# A nanobody against a DUF4274 domain-containing protein

A tryptophan stands out from a helix of the target, with a leucine beside it and a glutamate about a turn away. The target is a DUF4274 domain-containing protein from Gammaproteobacteria, possibly just one domain of it, and the binder is a 119-residue nanobody. All structures and binding effects here come from computation rather than measurement.

Target sequence: MATDTEILADTPSDDLRQLALTYNWDDGFSFPTRIADHPNCDLAVALELFWLANSDAVYLGDSHKTSYNTFSQTLANRILNNHYSIGSGSFELPLTKVQVYNFRQRGLPDIFPTNINGVQA

Starting binder: EVQLQESGGGLVQAGGSLRLSCAASGRSFSLYNMGWFRQAPGKEREFVAEIRWYLGITYYADSVKGRFTISRDNAKNTVYLQMNSLKPEDTAVYYCAAARSRYSGDYYWGQGTQVTVSS

A model of the two together, with the target as the first chain:
């Protein structure tokens, strides 16, 4: 990342999502952690982070990297424990019904491959 | 048995183009990140390009940005590397690779295909 785009206390969820989507994940997990810790990180942003980090591979035991596992495990636990609320952000999972079924058969909890329709404040 | 098989390598003049293909078999790779690495004689294998299964997000080494394009066809279990404006320093053996994530440590590798760019 040539610049650390400013995350402010009032940065909206849509801006957090765009920062996650444009971030080069080879640069580590410090910046994504700042997004995941942000008060405006809603469930849609959290689910986007989950898939961008390949957290499905961590949850299902397909990953061996320790630092990668820590971010993904923390994020997954937060999602499962209802840390994040539905806000204005939307999340559309680009998976087929067969792919979702196969994830469920491997034990991935249903919340992760779930579309989120945002709500207006 | 899982196999990755590269094709499309060869000899080309500087400024020319080649398209590499990597056909995968033995399992579906639709949920794998796929990519290309290369190794020139006497050098370490280096990253060239990756296309992620999620959203089709692509990454490129700085040395190839704007010249190379990675793409995939999940129905054919195949990943491609379009290489334009080739330079002599692009000469290498090109390897196809697949993993659930680039950091997972569980890579499948192809056998490699030679690309030679003459000046």
């Amino acid at each position: 990342m040539a610049t650390d785009t400013e995350i402010l206390a009032d940065t909206p969820s849509d801006d957090l999502r765009q920062l996650a989507l444009t971030y080069n994940w080879d640069d580590g997990f410090s910046f994504p952690t700042r997004i995941a810790d942000h008060p405006n990180c809603d469930l849609a942003v959290a689910l986007e982070l989950f898939w961008l980090a390949n957290s499905d591979a961590v949850y299902l035991g397909d990953s061996h990297k320790t630092s990668y596992n820590t971010f993904s495990q923390t994020l997954a636990n937060r999602i499962l424990n209802n840390h994040y609320s539905i806000g204005s952000g939307s999340f559309e999972l680009p998976l087929t019904k067969v792919q979702v079924y196969n994830f469920r058969q491997r034990g991935l909890p249903d919340i992760f491959p779930t579309n989120i329709n945002g709500v207006q404040a | 048995e899982v196999q990755l098989q590269e094709s499309g390598g060869g000899l080309v003049q500087a400024g020319g183009s080649l398209r590499l293909s990597c056909a995968a078999s033995g399992r579906s790779f639709s949920l794998y990140n796929m990519g290309w690495f290369r190794q020139a004689p006497g050098k370490e294998r280096e990253f060239v390009a990756e296309i992620r299964w999620y959203l089709g997000i692509t990454y490129y080494a700085d040395s190839v940005k704007g010249r190379f394009t990675i793409s995939r066809d999940n129905a054919k279990n195949t990943v491609y590397l379009q290489m334009n404006s080739l330079k002599p320093e692009d000469t290498a053996v090109y390897y196809c690779a697949a993993a659930r994530s680039r950091y997972s440590g569980d890579y499948y590798w192809g056998q490699g295909t030679q690309v030679t760019v003459s000046s």

Numbering runs sequentially along each chain, without an antibody scheme. The tryptophan is target W51, and at the start the binder's CDR2 lies against it while CDR3 reaches target D26, D56 and D62. Each step modifies the incumbent, the best design so far, and is compared with it.

## R to Y at position 100, S to T at position 104

Carrying R to Y at position 100 and S to T at position 104, the binder is predicted to bind far more weakly. In CDR3, R100 forms salt bridges with target D56 and D62, despite lying near target R106, while S104 only grazes the adjoining target loop. Tyrosine cannot replace that charge, a plausible cost, but the variant has no reliable pose and neither substitution is tested alone.

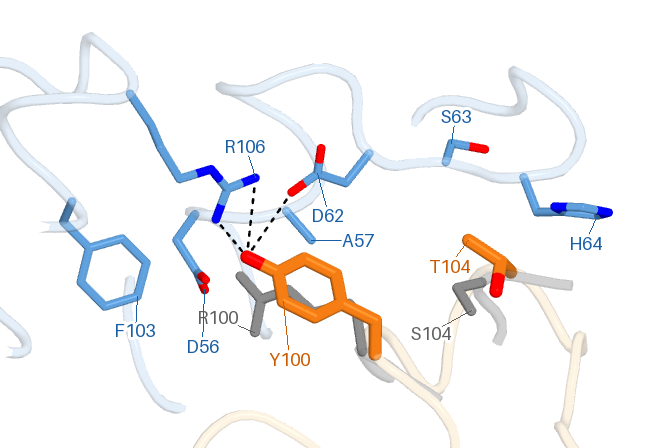
R to Y at position 100 and S to T at position 104 near target D56, D62 and H64, with old side chains gray, new ones orange and target residues blue. Only one of the repeated predictions is pictured each time, with dashes for its possible hydrogen bonds; a bond that most other predictions lack is treated as absent in the text.

## Y to L at position 54, Y to F at position 103

Together, Y to L at position 54 and Y to F at position 103 greatly weaken predicted binding. Binder Y54, in CDR2, hydrogen-bonds to target E48 and rests against target W51, L52 and P94. Binder Y103, in CDR3, hydrogen-bonds to target D26. Both replacements lack a hydroxyl, so either could be responsible, and no dependable pose emerges.

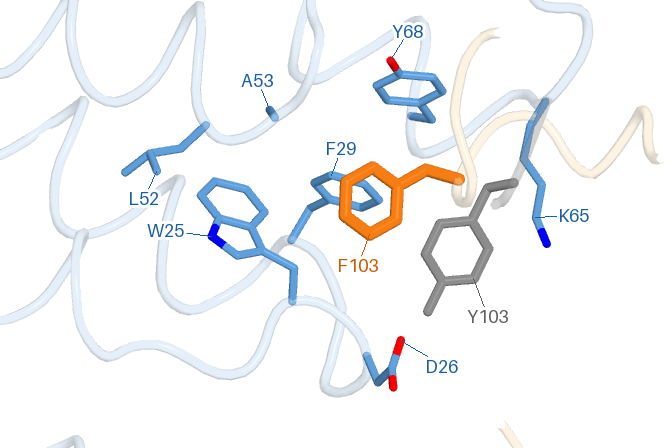
Y to F at position 103, near target W25, D26 and F29.

## R to G at position 100, S to F at position 101

Should the binder carry R to G at position 100 and S to F at position 101, its predicted affinity will fall steeply. Glycine gives up the salt bridges to target D56 and D62, while phenylalanine adds bulk where a small serine touches target N54. The variant's placement is uncertain. Losing R100 is common to this step and the first, which is suggestive without isolating it.

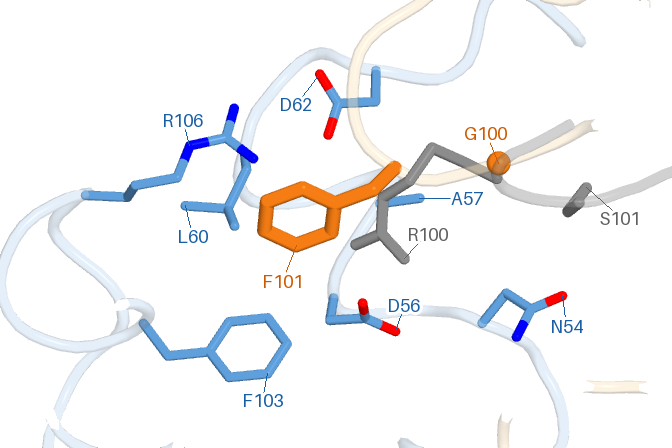
R to G at position 100 and S to F at position 101, superimposed on the earlier pose near target N54, D56 and D62.

## Y to L at position 54

Through Y to L at position 54 alone, computed affinity drops sharply, and no trustworthy pose remains. Leucine is hydrophobic, but it has neither a broad ring to lay against target W51 and P94 nor a hydroxyl for target E48. This substitution could account for the earlier paired loss by itself, leaving the effect of phenylalanine at binder position 103 unknown.

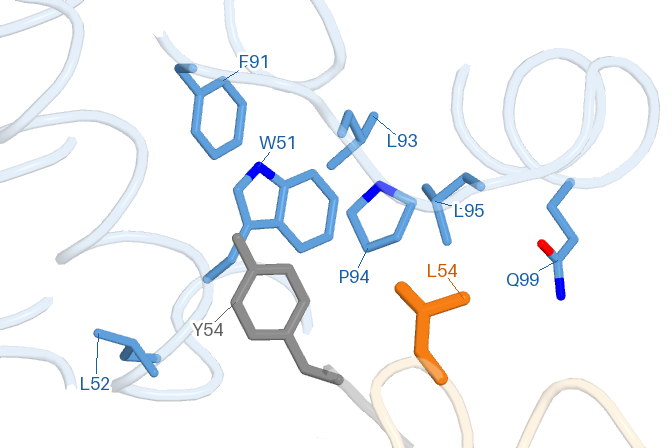
Y to L at position 54, superimposed on the earlier pose near target W51, L52 and P94.

## L to G at position 55, Y to N at position 59

With L to G at position 55 and Y to N at position 59, the binder is impaired in modelled binding. These CDR2 residues touch target P94 and N24, respectively. Both replacements are smaller and may sacrifice packing, though the pose is too uncertain to show it.

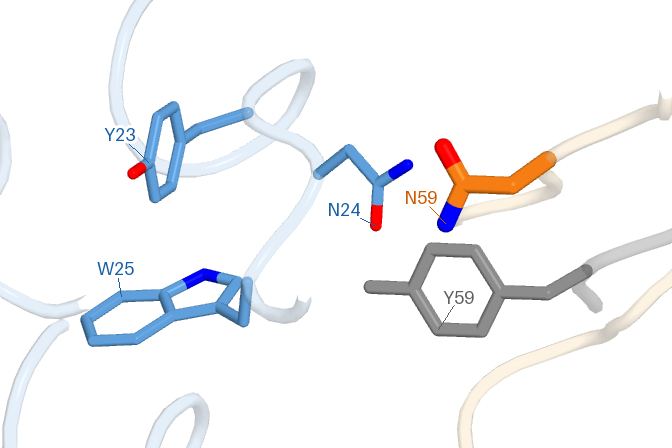
Y to N at position 59, near target Y23, N24 and W25.

## Y to N at position 54, Y to G at position 59

Combining Y to N at position 54 with Y to G at position 59 weakens predicted binding severely. Asparagine can donate a hydrogen bond, but is probably too short to reach target E48 and cover target W51 as tyrosine does. Glycine also removes the ring beside target N24. With no convincing pose, the effects cannot be separated.

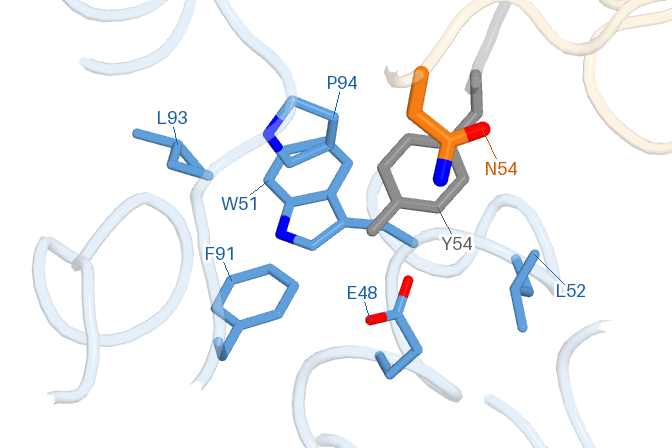
Y to N at position 54, near target E48, W51 and L52.

## L to W at position 55

If the binder carries L to W at position 55, its affinity is expected to fall. Leucine lies against target P94, and the model cannot settle on a placement for the tryptophan variant. A wide, rigid ring may fit this spot poorly.

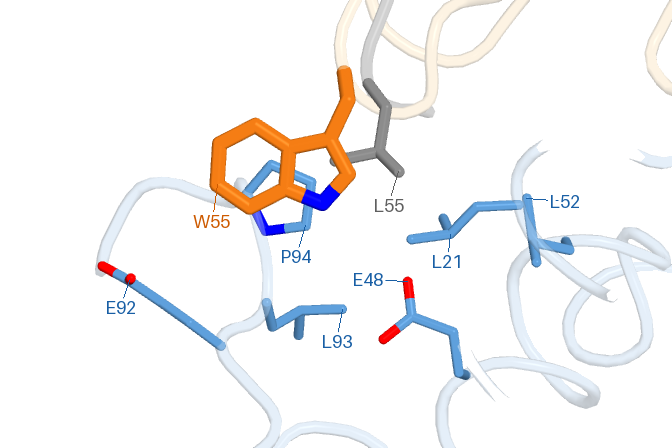
L to W at position 55, near target L21, E48 and P94.

## N to T at position 33, R to S at position 52

With the binder modified by N to T at position 33 and R to S at position 52, computed affinity falls. Binder N33, in CDR1, and R52, in CDR2, both hydrogen-bond to target N54, and R52 also bonds to the backbone of target L52. The shorter replacements may leave target N54 poorly supported, but there is no reliable pose to check.

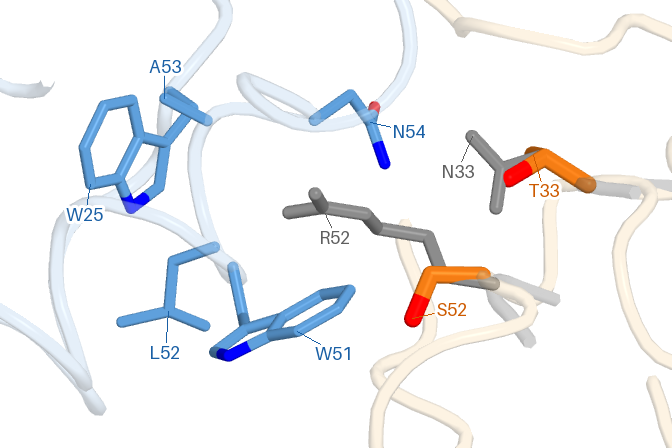
N to T at position 33 and R to S at position 52, near target L52 and N54.

## L to R at position 55, R to N at position 102

Carrying L to R at position 55 and R to N at position 102, the binder is greatly improved in predicted binding and becomes the incumbent. In place of leucine's contact with target P94, R55 makes a salt bridge with target E48 and lies along target L21 and L52. Arginine's long stem and charged tip seem to suit this mixed surface, despite target R17 nearby. Binder position 102 trades its salt bridge with target D26 for packing against target N102 and F103.

The pose shifts too. Binder I57 gains target W25 and L52, and binder R52 moves its packing from target L52 to N54. Binder N33 loses its hydrogen bond, and binder Y54 its contact with target P94. The gain belongs to the pair of substitutions.

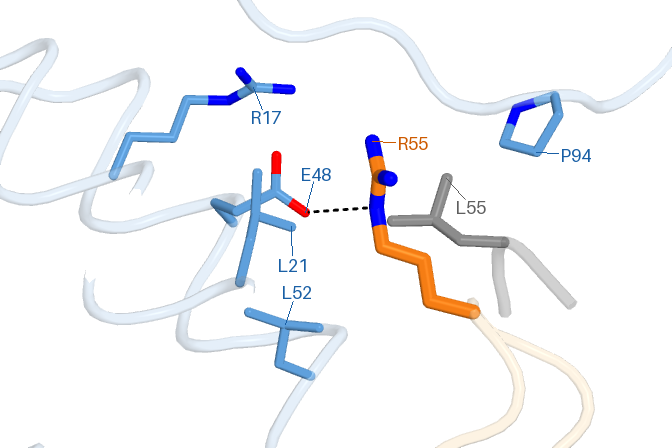
L to R at position 55, near target R17, L21, E48 and L52.

## R to L at position 52

R to L at position 52 strengthens predicted binding and is carried forward in the new incumbent. Leucine keeps the packing against target N54 but cannot hydrogen-bond to the backbone of target L52. Binder Y59 now makes that bond, binder N33 regains its bond to target N54, and framework F37 meets target H64. A compact, uncharged side chain may let these neighbours settle while still providing more packing than the serine tried earlier.

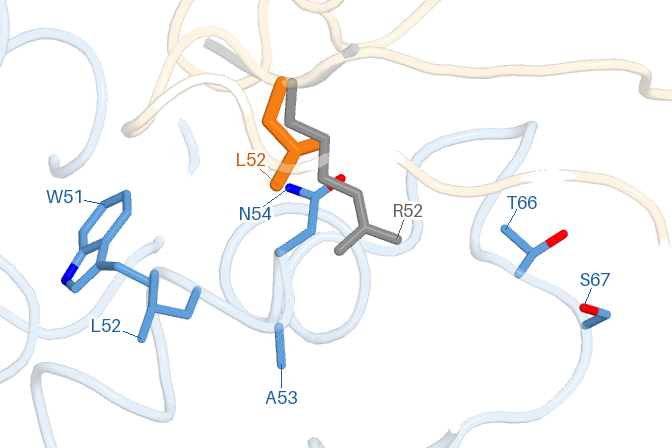
R to L at position 52, near target W51, L52 and N54.

## N to R at position 102

Should the binder take N to R at position 102, its predicted affinity will decline. Asparagine hydrogen-bonds to the backbone of target Q99 and nestles against target N102 and F103. The restored arginine pairs with target D26 instead, in a different pose. This reversal shows that asparagine matters in the current background, and that a salt bridge need not be a net gain.

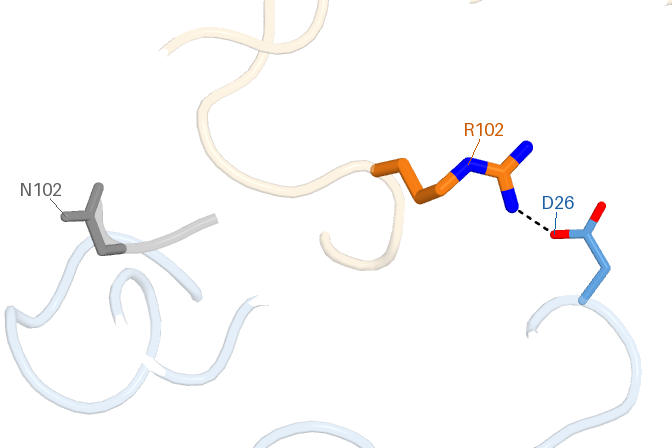
N to R at position 102 near target D26, with the two designs superimposed.

## N to R at position 33

Through N to R at position 33, modelled affinity falls a long way. The hydrogen bond to target N54 gives way to a salt bridge with target D26, again in a different pose. The long, charged side chain may not fit where asparagine sits.

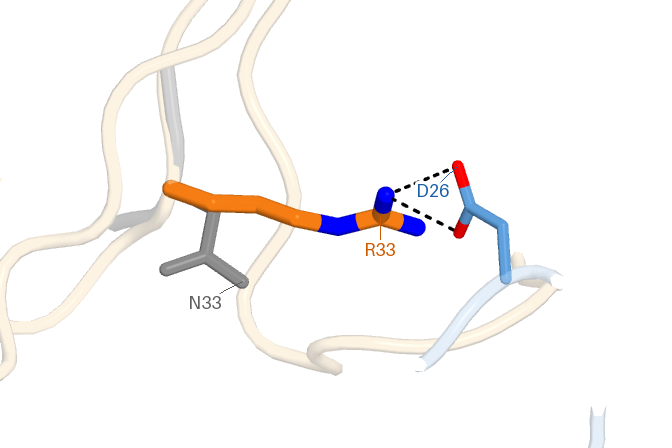
N to R at position 33 near target D26, with the two designs superimposed.

## Y to H at position 103, Y to N at position 107

Bearing Y to H at position 103 and Y to N at position 107, the binder is predicted to bind less well. In the incumbent's CDR3, Y103 only brushes target R106, while Y107 rests on target H64. The variant sits differently: H103 bonds to the backbone of target W25 and touches target D26, F29 and Y68, whereas N107 finds no lasting partner. The new contacts apparently do not repay the rearrangement.

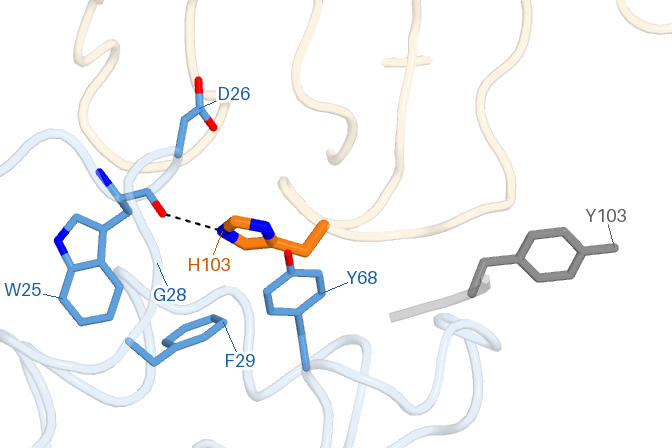
Y to H at position 103 near target W25, D26, F29 and Y68, with the two designs superimposed.

## W to F at position 53

W to F at position 53 greatly weakens computed binding. In CDR2, tryptophan spans target W51 and L95, whereas phenylalanine keeps only L95. Binder F37 also loses target H64, and binder S101 its packing against target F103. The larger ring probably steadies the interface well beyond its own neighbours.

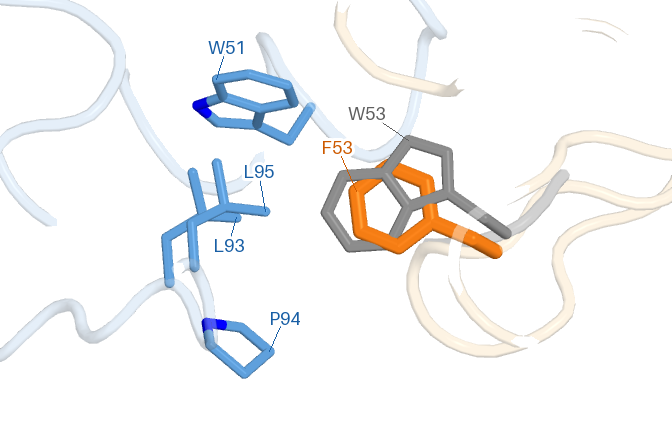
W to F at position 53, near target W51, P94 and L95.

## Y to F at position 59, N to L at position 102

If the binder carries Y to F at position 59 and N to L at position 102, its affinity is expected to drop steeply. Binder F59 retains target W25 and adds target Y68, but loses the hydrogen bond to the backbone of target L52. Binder L102 keeps target F103 but loses target N102 and the bond to the backbone of target Q99. The packing of binder F37 and S101 disappears here too. Losing the backbone bonds is a likely cause, though their shares are unknown.

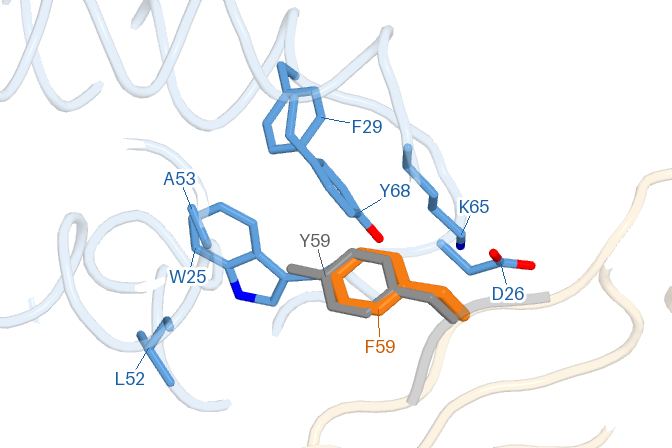
Y to F at position 59, near target W25, L52 and Y68.

## L to M at position 31, N to Y at position 33

With CDR1 modified by L to M at position 31 and N to Y at position 33, predicted affinity falls sharply. Binder L31 touches target Q99, and binder N33 bonds to target N54. No credible pose emerges. Crowding by tyrosine would fit the arginine result at position 33, but methionine may also contribute.

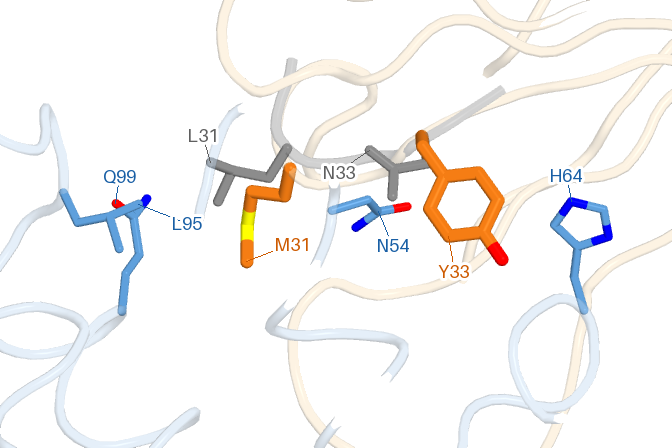
L to M at position 31 and N to Y at position 33, superimposed on the earlier pose near target N54 and Q99.

## The final design

The best design carries R to L at position 52, L to R at position 55 and R to N at position 102. It is predicted to bind far better than the start, with a confidently modelled interface.

Final binder: EVQLQESGGGLVQAGGSLRLSCAASGRSFSLYNMGWFRQAPGKEREFVAEILWYRGITYYADSVKGRFTISRDNAKNTVYLQMNSLKPEDTAVYYCAAARSNYSGDYYWGQGTQVTVSS

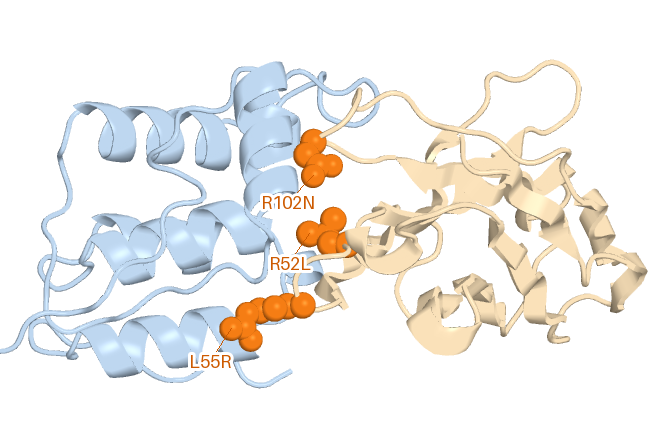
The whole final complex, with the target pale blue, the binder pale orange and side chains that differ from the start as orange spheres.

## What this target wants from a binder

The predictions favor large aromatics in CDR2: tryptophan at binder position 53, spanning target W51 and L95, and tyrosine at 54, covering target W51 while bonding to E48. They also favor leucine at binder position 52 and, on evidence from a paired substitution, arginine at 55, facing target E48.

Around this core, they favor neutral hydrogen-bonding side chains: binder N33 for target N54, binder N102 for the backbone of target Q99 and, less certainly, binder Y59 for the backbone of target L52. The framework adds contacts that no step tests, with binder F37 and F47 against target H64 and binder K65 paired with target D26.

The predictions argue against smaller side chains at binder positions 53 and 54, tryptophan at 55, and arginine at 33 or 102, where a salt bridge to target D26 comes with a different pose and weaker modelled binding.